The target is a type II toxin-antitoxin system PemK/MazF family toxin from an unclassified Algoriphagus.

Target sequence: MEGFVKGSNVVVSFPFSDLSASKRRPALVLANAENGDYLLCQITSKSIKDKWAIALPEDQIIEGPLFKESNILANRILTADQRIILYKAGFVDPTFRRKVVEQIIQLIS

Starting antibody Fv, numbered sequentially along each chain: VH: QVQLQESGPGLVAPSQSLSITCTVSGFSVALWAVNWVRQPPGKGLEWLGMIMKLDLTDYNSALKSRLSISKDNSKSQVFLKMNSLHTDDTARYYCARLTEIGLDYWGQGTTLTVSS VL: DIVLTQSPASLSASVGETVTITCRASGNIGDDLAWYQQKQGKSPQLLVYYASNLADGVPSRFSGSGSGTQYSLKINSLQPDDFGSYYCQHLDDNSITFGGGTKLEIK

Co-folded model of the target and the binder:
């Protein structure tokens, strides 16, 4: 079964508490956490004044459309079951991904 | 390079079923979302549905009872099936890839005519 | 379920003019609105995303604006290549909605 690799941009479904609807949000794949789980880091299109927000320049998107105004939130990490990962939406440059990983290490060190 | 290409029967009689194939290259249909959109002659765009990872589907609620979208990951193909055709289903049918920002690549479309 | 209403349905203009096309959403959709251009006999192409960002390769004479329920696409200094149809589009969590379209014709 084909899965996601580190650096994939994905769209994730977060169900509301009543399960009648969901909110779909982008995320960066940090790792395959095995058994159908993935470690993700949130992406947002909103302007963020957070120490842990890392701007995603459009030239660091190497698969999928080039787009602006995205931030990677190094402090917004989650483990997600593959069933809530709906589709791939792109792929980022490995050097940029490693920069995000370095920020996460700094956060949890 | 990303490409999508639709192929279908061209002409179908009313009350019968439609099957249109979208063949893609340059991306994995196992991982990316593919959408179907139609356009009747001289009219606007109408979204039909999409298929995502793990064969998850969403459909236009007005047409859901008549639509089925499936795929074959090994052949890089996505299929649109529509039952109980009516002349109002005459349209150009497109497949397109969905990303976070919208439908970034479209096929050229294939025309379906529903006529006696 | 969001409904998008475009106006005008059709519009005639001359090369060099500035035109504005509008799209109204039936509920608040924030910046989750895209614009597509469809030239005669061609497939649609993404023009604007997140209400105001130009897709790659789109000339700067195009601009998108708006938020909430009201959105506009402005085309400054129309060129012959700009004539065709324009559609706004919203992606809800489980559906895609297009506006009814605006046909831009050469006067």
């Amino acid at each position: 079964m084909e899965g996601f690799v580190k650096g994939s941009n994905v769209v994730v479904s977060f169900p509301f508490s009543d399960l009648s609807a969901s909110k779909r949000r982008p995320a960066l794949v940090l790792a395959n956490a095995e058994n159908g789980d993935y470690l993700l880091c949130q992406i947002t299109s909103k302007s963020i004044k957070d120490k842990w927000a890392i701007a995603l320049p459009e030239d660091q998107i190497i698969e999928g459309p080039l787009f602006k105004e995205s931030n990677i939130l190094a402090n917004r990490i989650l483990t997600a079951d593959q069933r809530i990962i709906l589709y791939k939406a792109g792929f980022v440059d490995p050097t940029f991904r490693r920069k995000v990983v370095e920020q996460i290490i700094q956060l949890i060190s | 390079q990303v490409q999508l290409q639709e192929s279908g029967p061209g002409l179908v009689a009313p009350s019968q079923s439609l099957s249109i194939t979208c063949t893609v290259s340059g991306f994995s249909v196992a991982l990316w979302a593919v959408n179907w959109v139609r356009q009747p002659p001289g009219k606007g765009l109408e979204w039909l549905g999409m298929i995502m990872k793990l064969d998850l589907t969403d459909y236009n609620s007005a047409l859901k009872s008549r639509l089925s979208i499936s795929k074959d990951n090994s052949k890089s193909q996505v299929f649109l099936k529509m039952n109980s055709l009516h002349t109002d289903d005459t349209a150009r049918y497109y497949c397109a890839r969905l990303t976070e920002i919208g439908l970034d690549y479209w096929g050229q479309g294939t025309t379906l005519t529903v006529s006696s | 379920d969001i409904v998008l209403t475009q106006s005008p349905a059709s519009l005639s203009a001359s090369v060099g003019e500035t035109v504005t096309i509008t799209c109204r959403a039936s509920g608040n959709i924030g910046d989750d609105l895209a614009w597509y251009q469809q030239k005669q006999g061609k497939s649609p192409q993404l023009l604007v995303y997140y209400a105001s960002n130009l897709a790659d390769g789109v000339p700067s004479r195009f601009s998108g604006s708006g938020s909430g329920t009201q959105y506009s696409l402005k085309i400054n200094s129309l060129q012959p290549d700009d004539f065709g149809s324009y559609y706004c589009q919203h992606l809800d969590d489980n559906s895609i909605t297009f506006g009814g379209g605006t046909k831009l014709e050469i006067k």

All structures and outcomes are computed predictions, untested by experiment.

## Variant 1: heavy L56K

Heavy L56, in CDR-H2, only grazes target R83 and L86. With L56K adopted, the target is predicted to be held more tightly, and this variant becomes the parent sequence. The lysine rests against target L86, while light D31 gains a salt bridge to target K46. The benefit may come from replacing a poorly buried hydrophobic residue rather than from either contact.

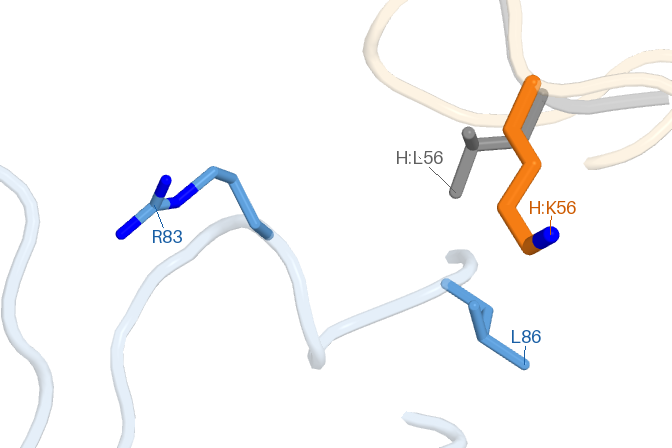
Heavy L56K beside target R83 and L86, with the old side chain gray, the new one orange and target residues blue. Only one of the repeated predictions is pictured each time, with dashes for its possible hydrogen bonds; a bond that most other predictions lack is treated as absent in the text.

## Variant 2: heavy L31E

Heavy L31, in CDR-H1, lies against target E2, G3, F4 and K88 and shares a backbone hydrogen bond with K88. L31E is a large predicted regression from the parent sequence and is discarded. Glutamate keeps that bond and adds a salt bridge to K88, but loses the other three contacts, and hydrogen bonds to target E2 and Q82 disappear nearby. A charge pair probably cannot replace the nonpolar packing, especially beside the acidic E2.

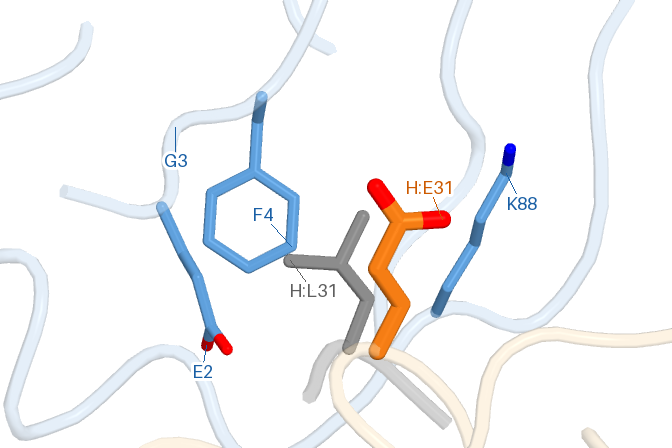
Heavy L31E with target E2, G3, F4 and K88.

## Variant 3: heavy A30N

Heavy A30, in CDR-H1, touches target E2. The A30N mutation leaves predicted affinity about unchanged and is not kept. Asparagine forms hydrogen bonds with E2, including its backbone, but heavy L31 loses target G3 and heavy K53 trades its bond to target Q82 for one to E2. These changes may cancel.

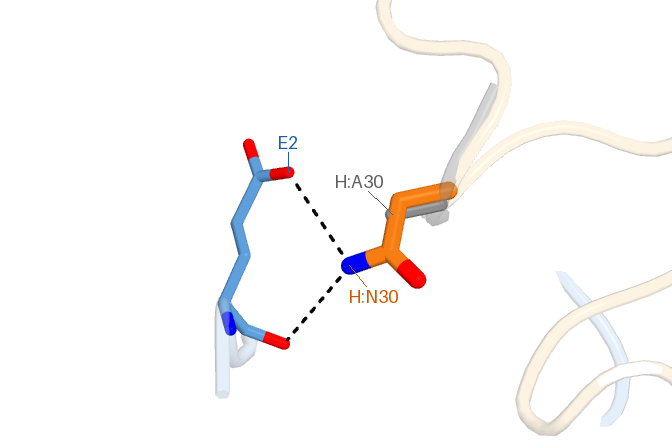
Heavy A30N beside target E2.

## Variant 4: light L91Q

Light L91, in CDR-L3, makes marginal contact with target Y87. For predicted binding, L91Q is neutral, and the parent sequence stands. Glutamine engages Y87 no more closely. The salt bridge from light D31 to target K46 is lost, suggesting that it contributes little.

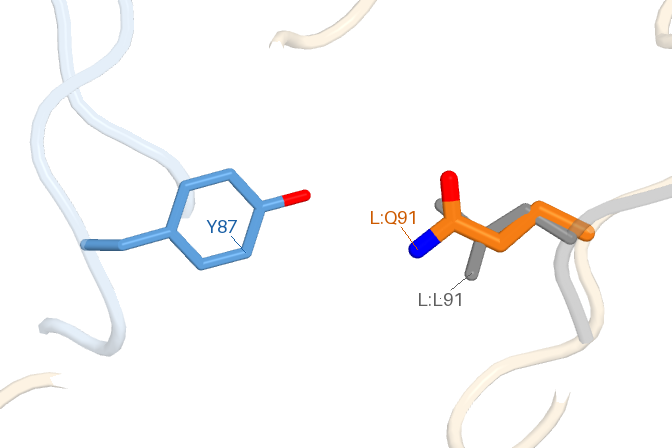
Light L91Q beside target Y87.

## Variant 5: heavy M50Y

Heavy M50, in CDR-H2, just reaches target R24. The M50Y variant shows poorer predicted binding and is dropped. Tyrosine likewise only brushes R24, and the salt bridges from heavy D58 to R24 and light D31 to target K46 are lost. The rigid ring may disturb its neighbours while offering little itself.

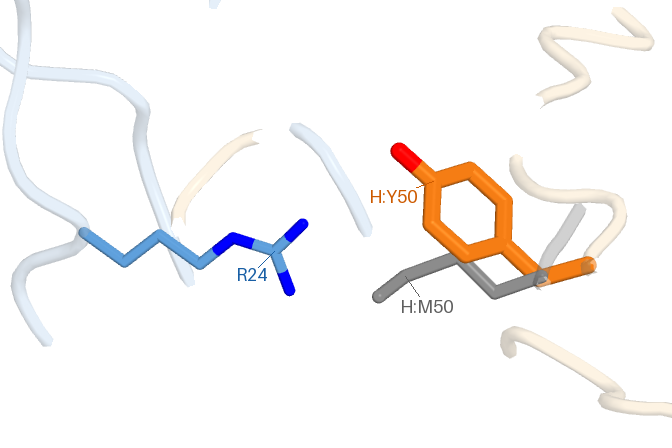
Heavy M50Y beside target R24.

## Variant 6: heavy E100F and I101Y

In CDR-H3, heavy E100 contacts target P26 and F67, and heavy I101 contacts target P65 and F67. With E100F and I101Y together, the target is expected to be held more tightly, and both enter the parent sequence.

Phenylalanine covers target V11, R24, R25 and P26, its backbone hydrogen bonding to R24, while tyrosine lies against target L66 and F67. Heavy R97 gains a salt bridge to target E63, although those to target R24 and K46 are lost. Aromatic rings plausibly suit this largely nonpolar patch, but neither mutation can be credited alone.

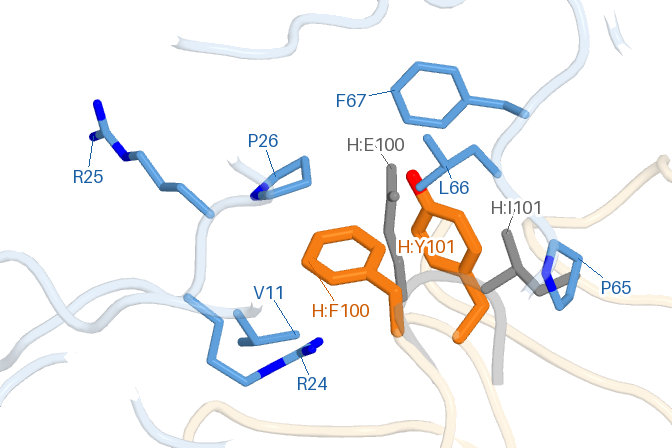
Heavy E100F and I101Y with target V11, R24, R25, P26, P65, L66 and F67.

## Variant 7: light N94D

Light N94, in CDR-L3, has no persistent contact with the target. N94D brings essentially no predicted change from the parent sequence and is left out. Aspartate only skims target R24, probably too loosely for its charge to help. The salt bridge from heavy D58 to R24 returns without evident benefit.

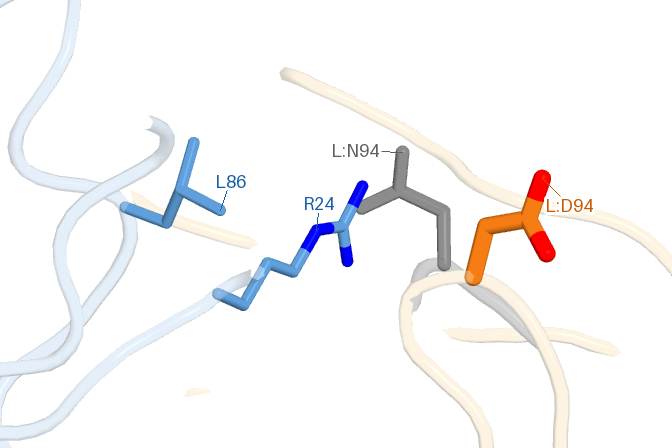
Light N94D with target R24 and L86.

## Variant 8: heavy A33S

Heavy A33, in CDR-H1, sits against target Y87. The A33S mutation keeps modelled affinity about the same, so alanine stays. Serine preserves the contact, presumably because it is nearly as small.

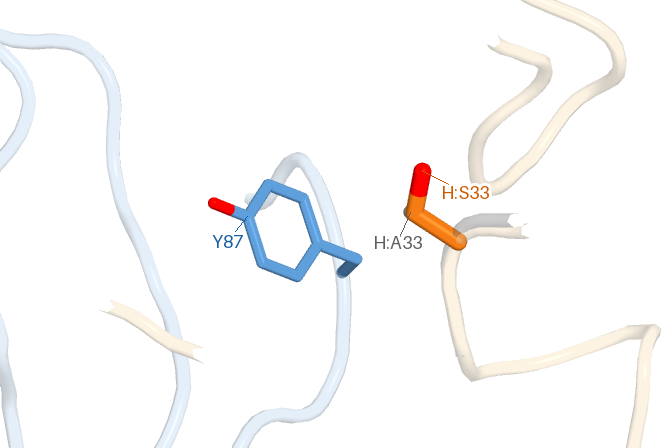
Heavy A33S beside target Y87.

## Variant 9: light N94L

Light N94, still without a stable target partner, is next changed to leucine. For predicted binding, N94L is neutral and is not retained. Leucine settles against target R24, but light D93 loses its hydrogen bond to the backbone of that arginine, possibly an even exchange.

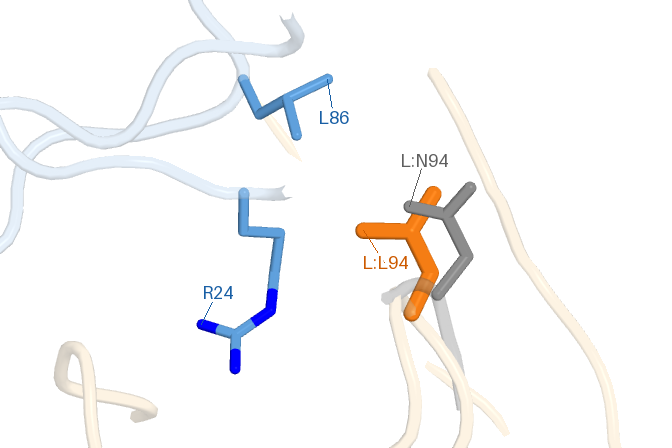
Light N94L with target R24 and L86.

## Variant 10: heavy L31Y

Heavy L31 spans target E2, G3, F4 and K88. The L31Y variant shows poorer computed binding, and leucine remains. Tyrosine keeps the first three contacts and the backbone bond but no longer packs against K88, while heavy S28 and A30 lose their contacts with E2. Taken with L31E, this suggests that the site selects for both nonpolar character and the size and shape of leucine.

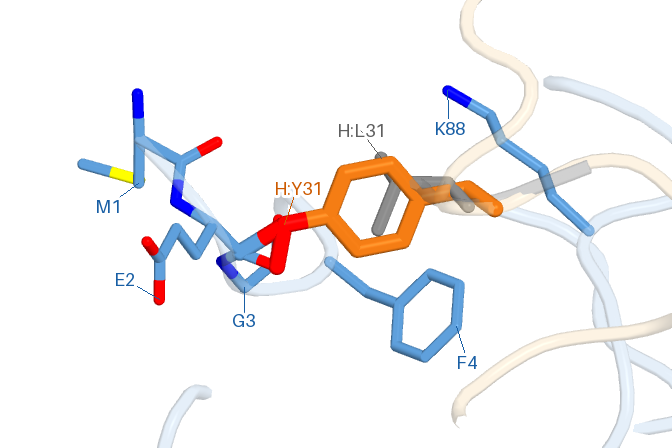
Heavy L31Y with target M1, E2, G3, F4 and K88.

## Variant 11: light L91S

In the current parent sequence, light L91 leans on target R24. Should L91S be adopted, the target is predicted to be held about equally tightly, so it is set aside. Serine makes no lasting target contact, while heavy D58 regains its salt bridge to R24. The leucine contact appears dispensable or readily compensated.

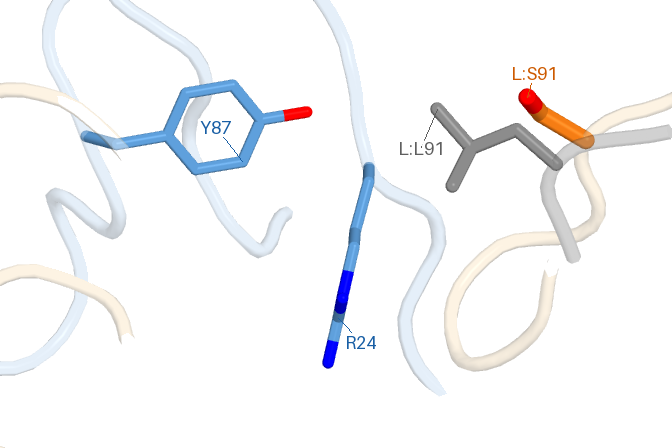
Light L91S with target R24 and Y87.

## Variant 12: heavy K53Y

Heavy K53, in CDR-H2, touches target F4, hydrogen bonds to target Q82 and pairs backbones with target L86. K53Y is a predicted improvement on the parent sequence and is carried forward. Tyrosine preserves these interactions and adds packing against target Q82 and I85, while heavy K56 gains a hydrogen bond to the I85 backbone. The ring probably fills the site more fully while still satisfying its polar partner.

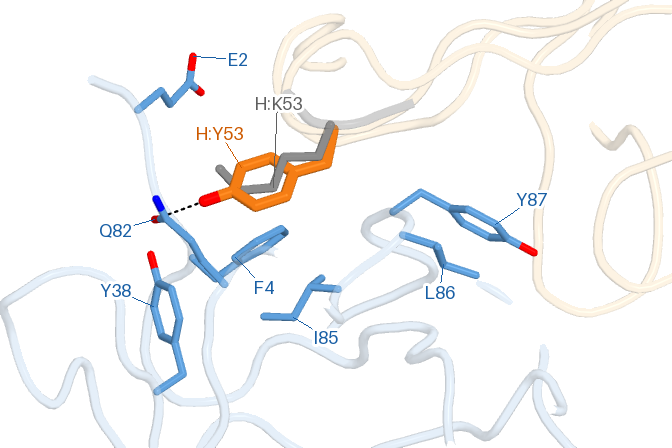
Heavy K53Y among target residues including F4, Q82, I85 and L86.

## Variant 13: heavy Y53R and F100Y

Heavy Y53 packs against target F4, Q82 and I85, and heavy F100 now covers target V11, P26 and L66. Together, Y53R and F100Y lower predicted affinity, and neither is kept.

Arginine reaches target Y87 and adds hydrogen bonds to the backbones of Q82 and I85. Heavy Y100 exchanges L66 for target F67 and loses the backbone bond to target R24, which also loses a salt bridge with light D32. Burying more polar groups may cost more than the new bonds return, although the two mutations cannot be separated.

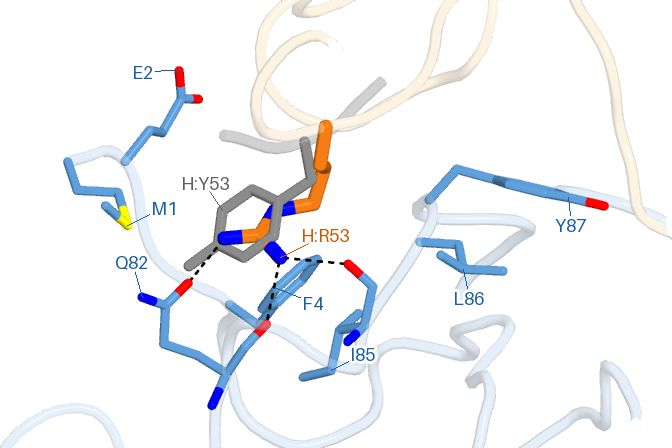
Heavy Y53R among target residues including F4, Q82, I85, L86 and Y87.

## Variant 14: heavy A33V

Heavy A33, which abuts target Y87, is here replaced by valine. For binding to the target, A33V is predicted to be detrimental and is rejected. Valine still touches Y87, so the contacts do not explain the loss. Since serine is tolerated, a branched side chain may simply be too bulky.

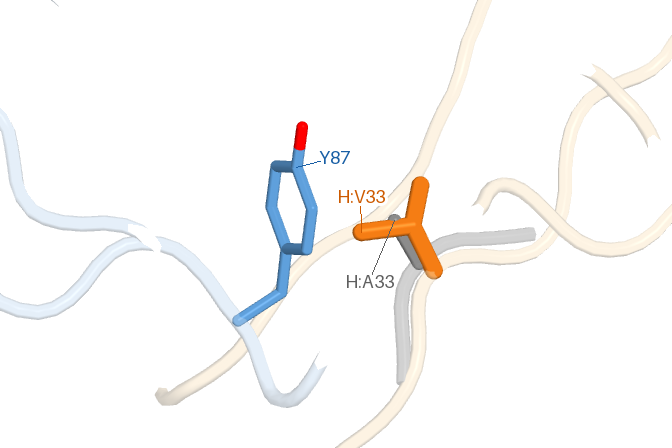
Heavy A33V beside target Y87.

## Variant 15: heavy A33S and Y101F

Heavy A33 meets target Y87, while heavy Y101 lies on target L66 and F67 and hydrogen bonds to the F67 backbone. The variant combining A33S and Y101F shows essentially unchanged predicted binding, and the parent sequence stands. Serine keeps its contact, and phenylalanine loses the hydrogen bond but extends its packing to target P65. As A33S alone was neutral earlier, the tyrosine hydroxyl appears inessential.

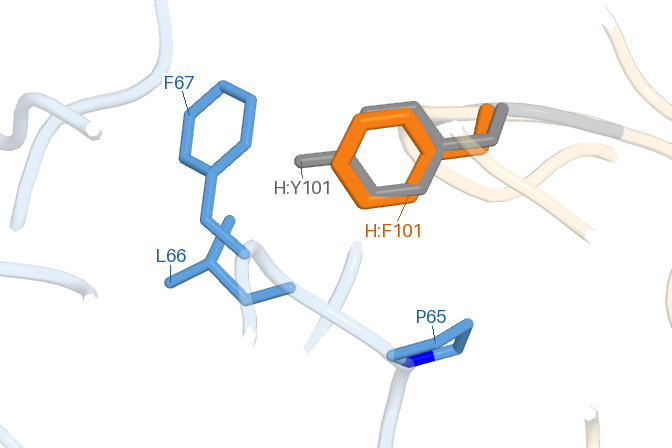
Heavy Y101F with target P65, L66 and F67.

## Variant 16: heavy K56G

Heavy K56 now hydrogen bonds to the backbones of target R83 and I85 and touches target L86. Should K56G be adopted, the target is expected to be held about as tightly, so lysine stays. Glycine gives up all these contacts, which suggests that the earlier gain owed more to removing leucine than to adding lysine.

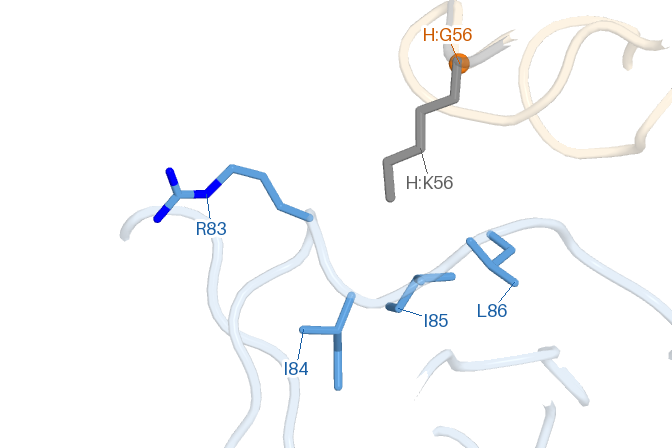
Heavy K56G with target R83, I84, I85 and L86.

## Variant 17: heavy S28T

Heavy S28, in CDR-H1, hydrogen bonds to target E2. S28T makes no appreciable predicted difference from the parent sequence and is not taken up. Threonine replaces the bond with a packing contact, and heavy W32 loses touch with target G90. Neither lost interaction seems critical.

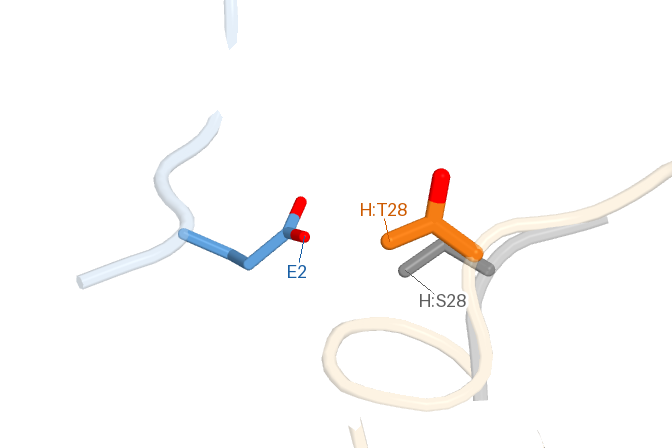
Heavy S28T beside target E2.

## The resulting design and the target's preferences

The best design is variant 12, which carries heavy L56K, E100F, I101Y and K53Y with an unchanged light chain. It is predicted to bind far better than the starting antibody, and its interface is modelled with confidence.

Final sequence: VH: QVQLQESGPGLVAPSQSLSITCTVSGFSVALWAVNWVRQPPGKGLEWLGMIMYLDKTDYNSALKSRLSISKDNSKSQVFLKMNSLHTDDTARYYCARLTFYGLDYWGQGTTLTVSS VL: DIVLTQSPASLSASVGETVTITCRASGNIGDDLAWYQQKQGKSPQLLVYYASNLADGVPSRFSGSGSGTQYSLKINSLQPDDFGSYYCQHLDDNSITFGGGTKLEIK

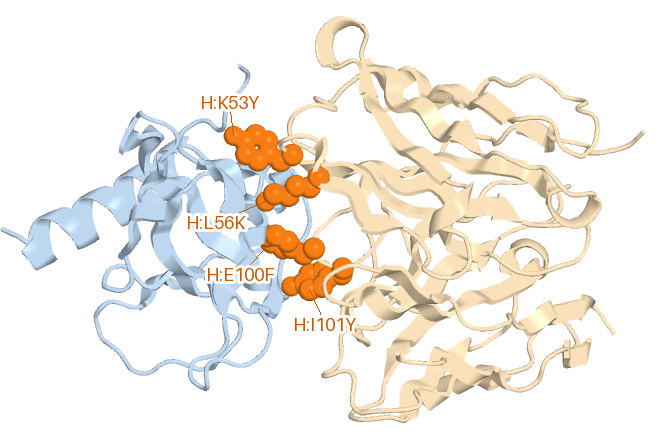
The final complex, with the target pale blue, the binder pale orange and side chains that differ from the start as orange spheres.

The predictions favor an interface carried mainly by the heavy chain, with backbone hydrogen bonds from heavy positions 31 and 53 to target K88 and L86. They prefer leucine at heavy 31, a small residue at heavy 33 against target Y87, and tyrosine at heavy 53 against target F4, Q82 and I85. Over target V11, P26, L66 and F67 they favor an aromatic pair, with phenylalanine at heavy 100 and tyrosine or phenylalanine at heavy 101. Heavy 56 does better with lysine than leucine but also accepts glycine, while heavy 28 and 30 and light 91 and 94 tolerate the substitutions tried.

The predictions disfavor glutamate or tyrosine at heavy 31, valine at heavy 33, tyrosine at heavy 50, and heavy R53 combined with heavy Y100. On this surface, well-fitted packing appears to count for more than additional salt bridges or hydrogen bonds.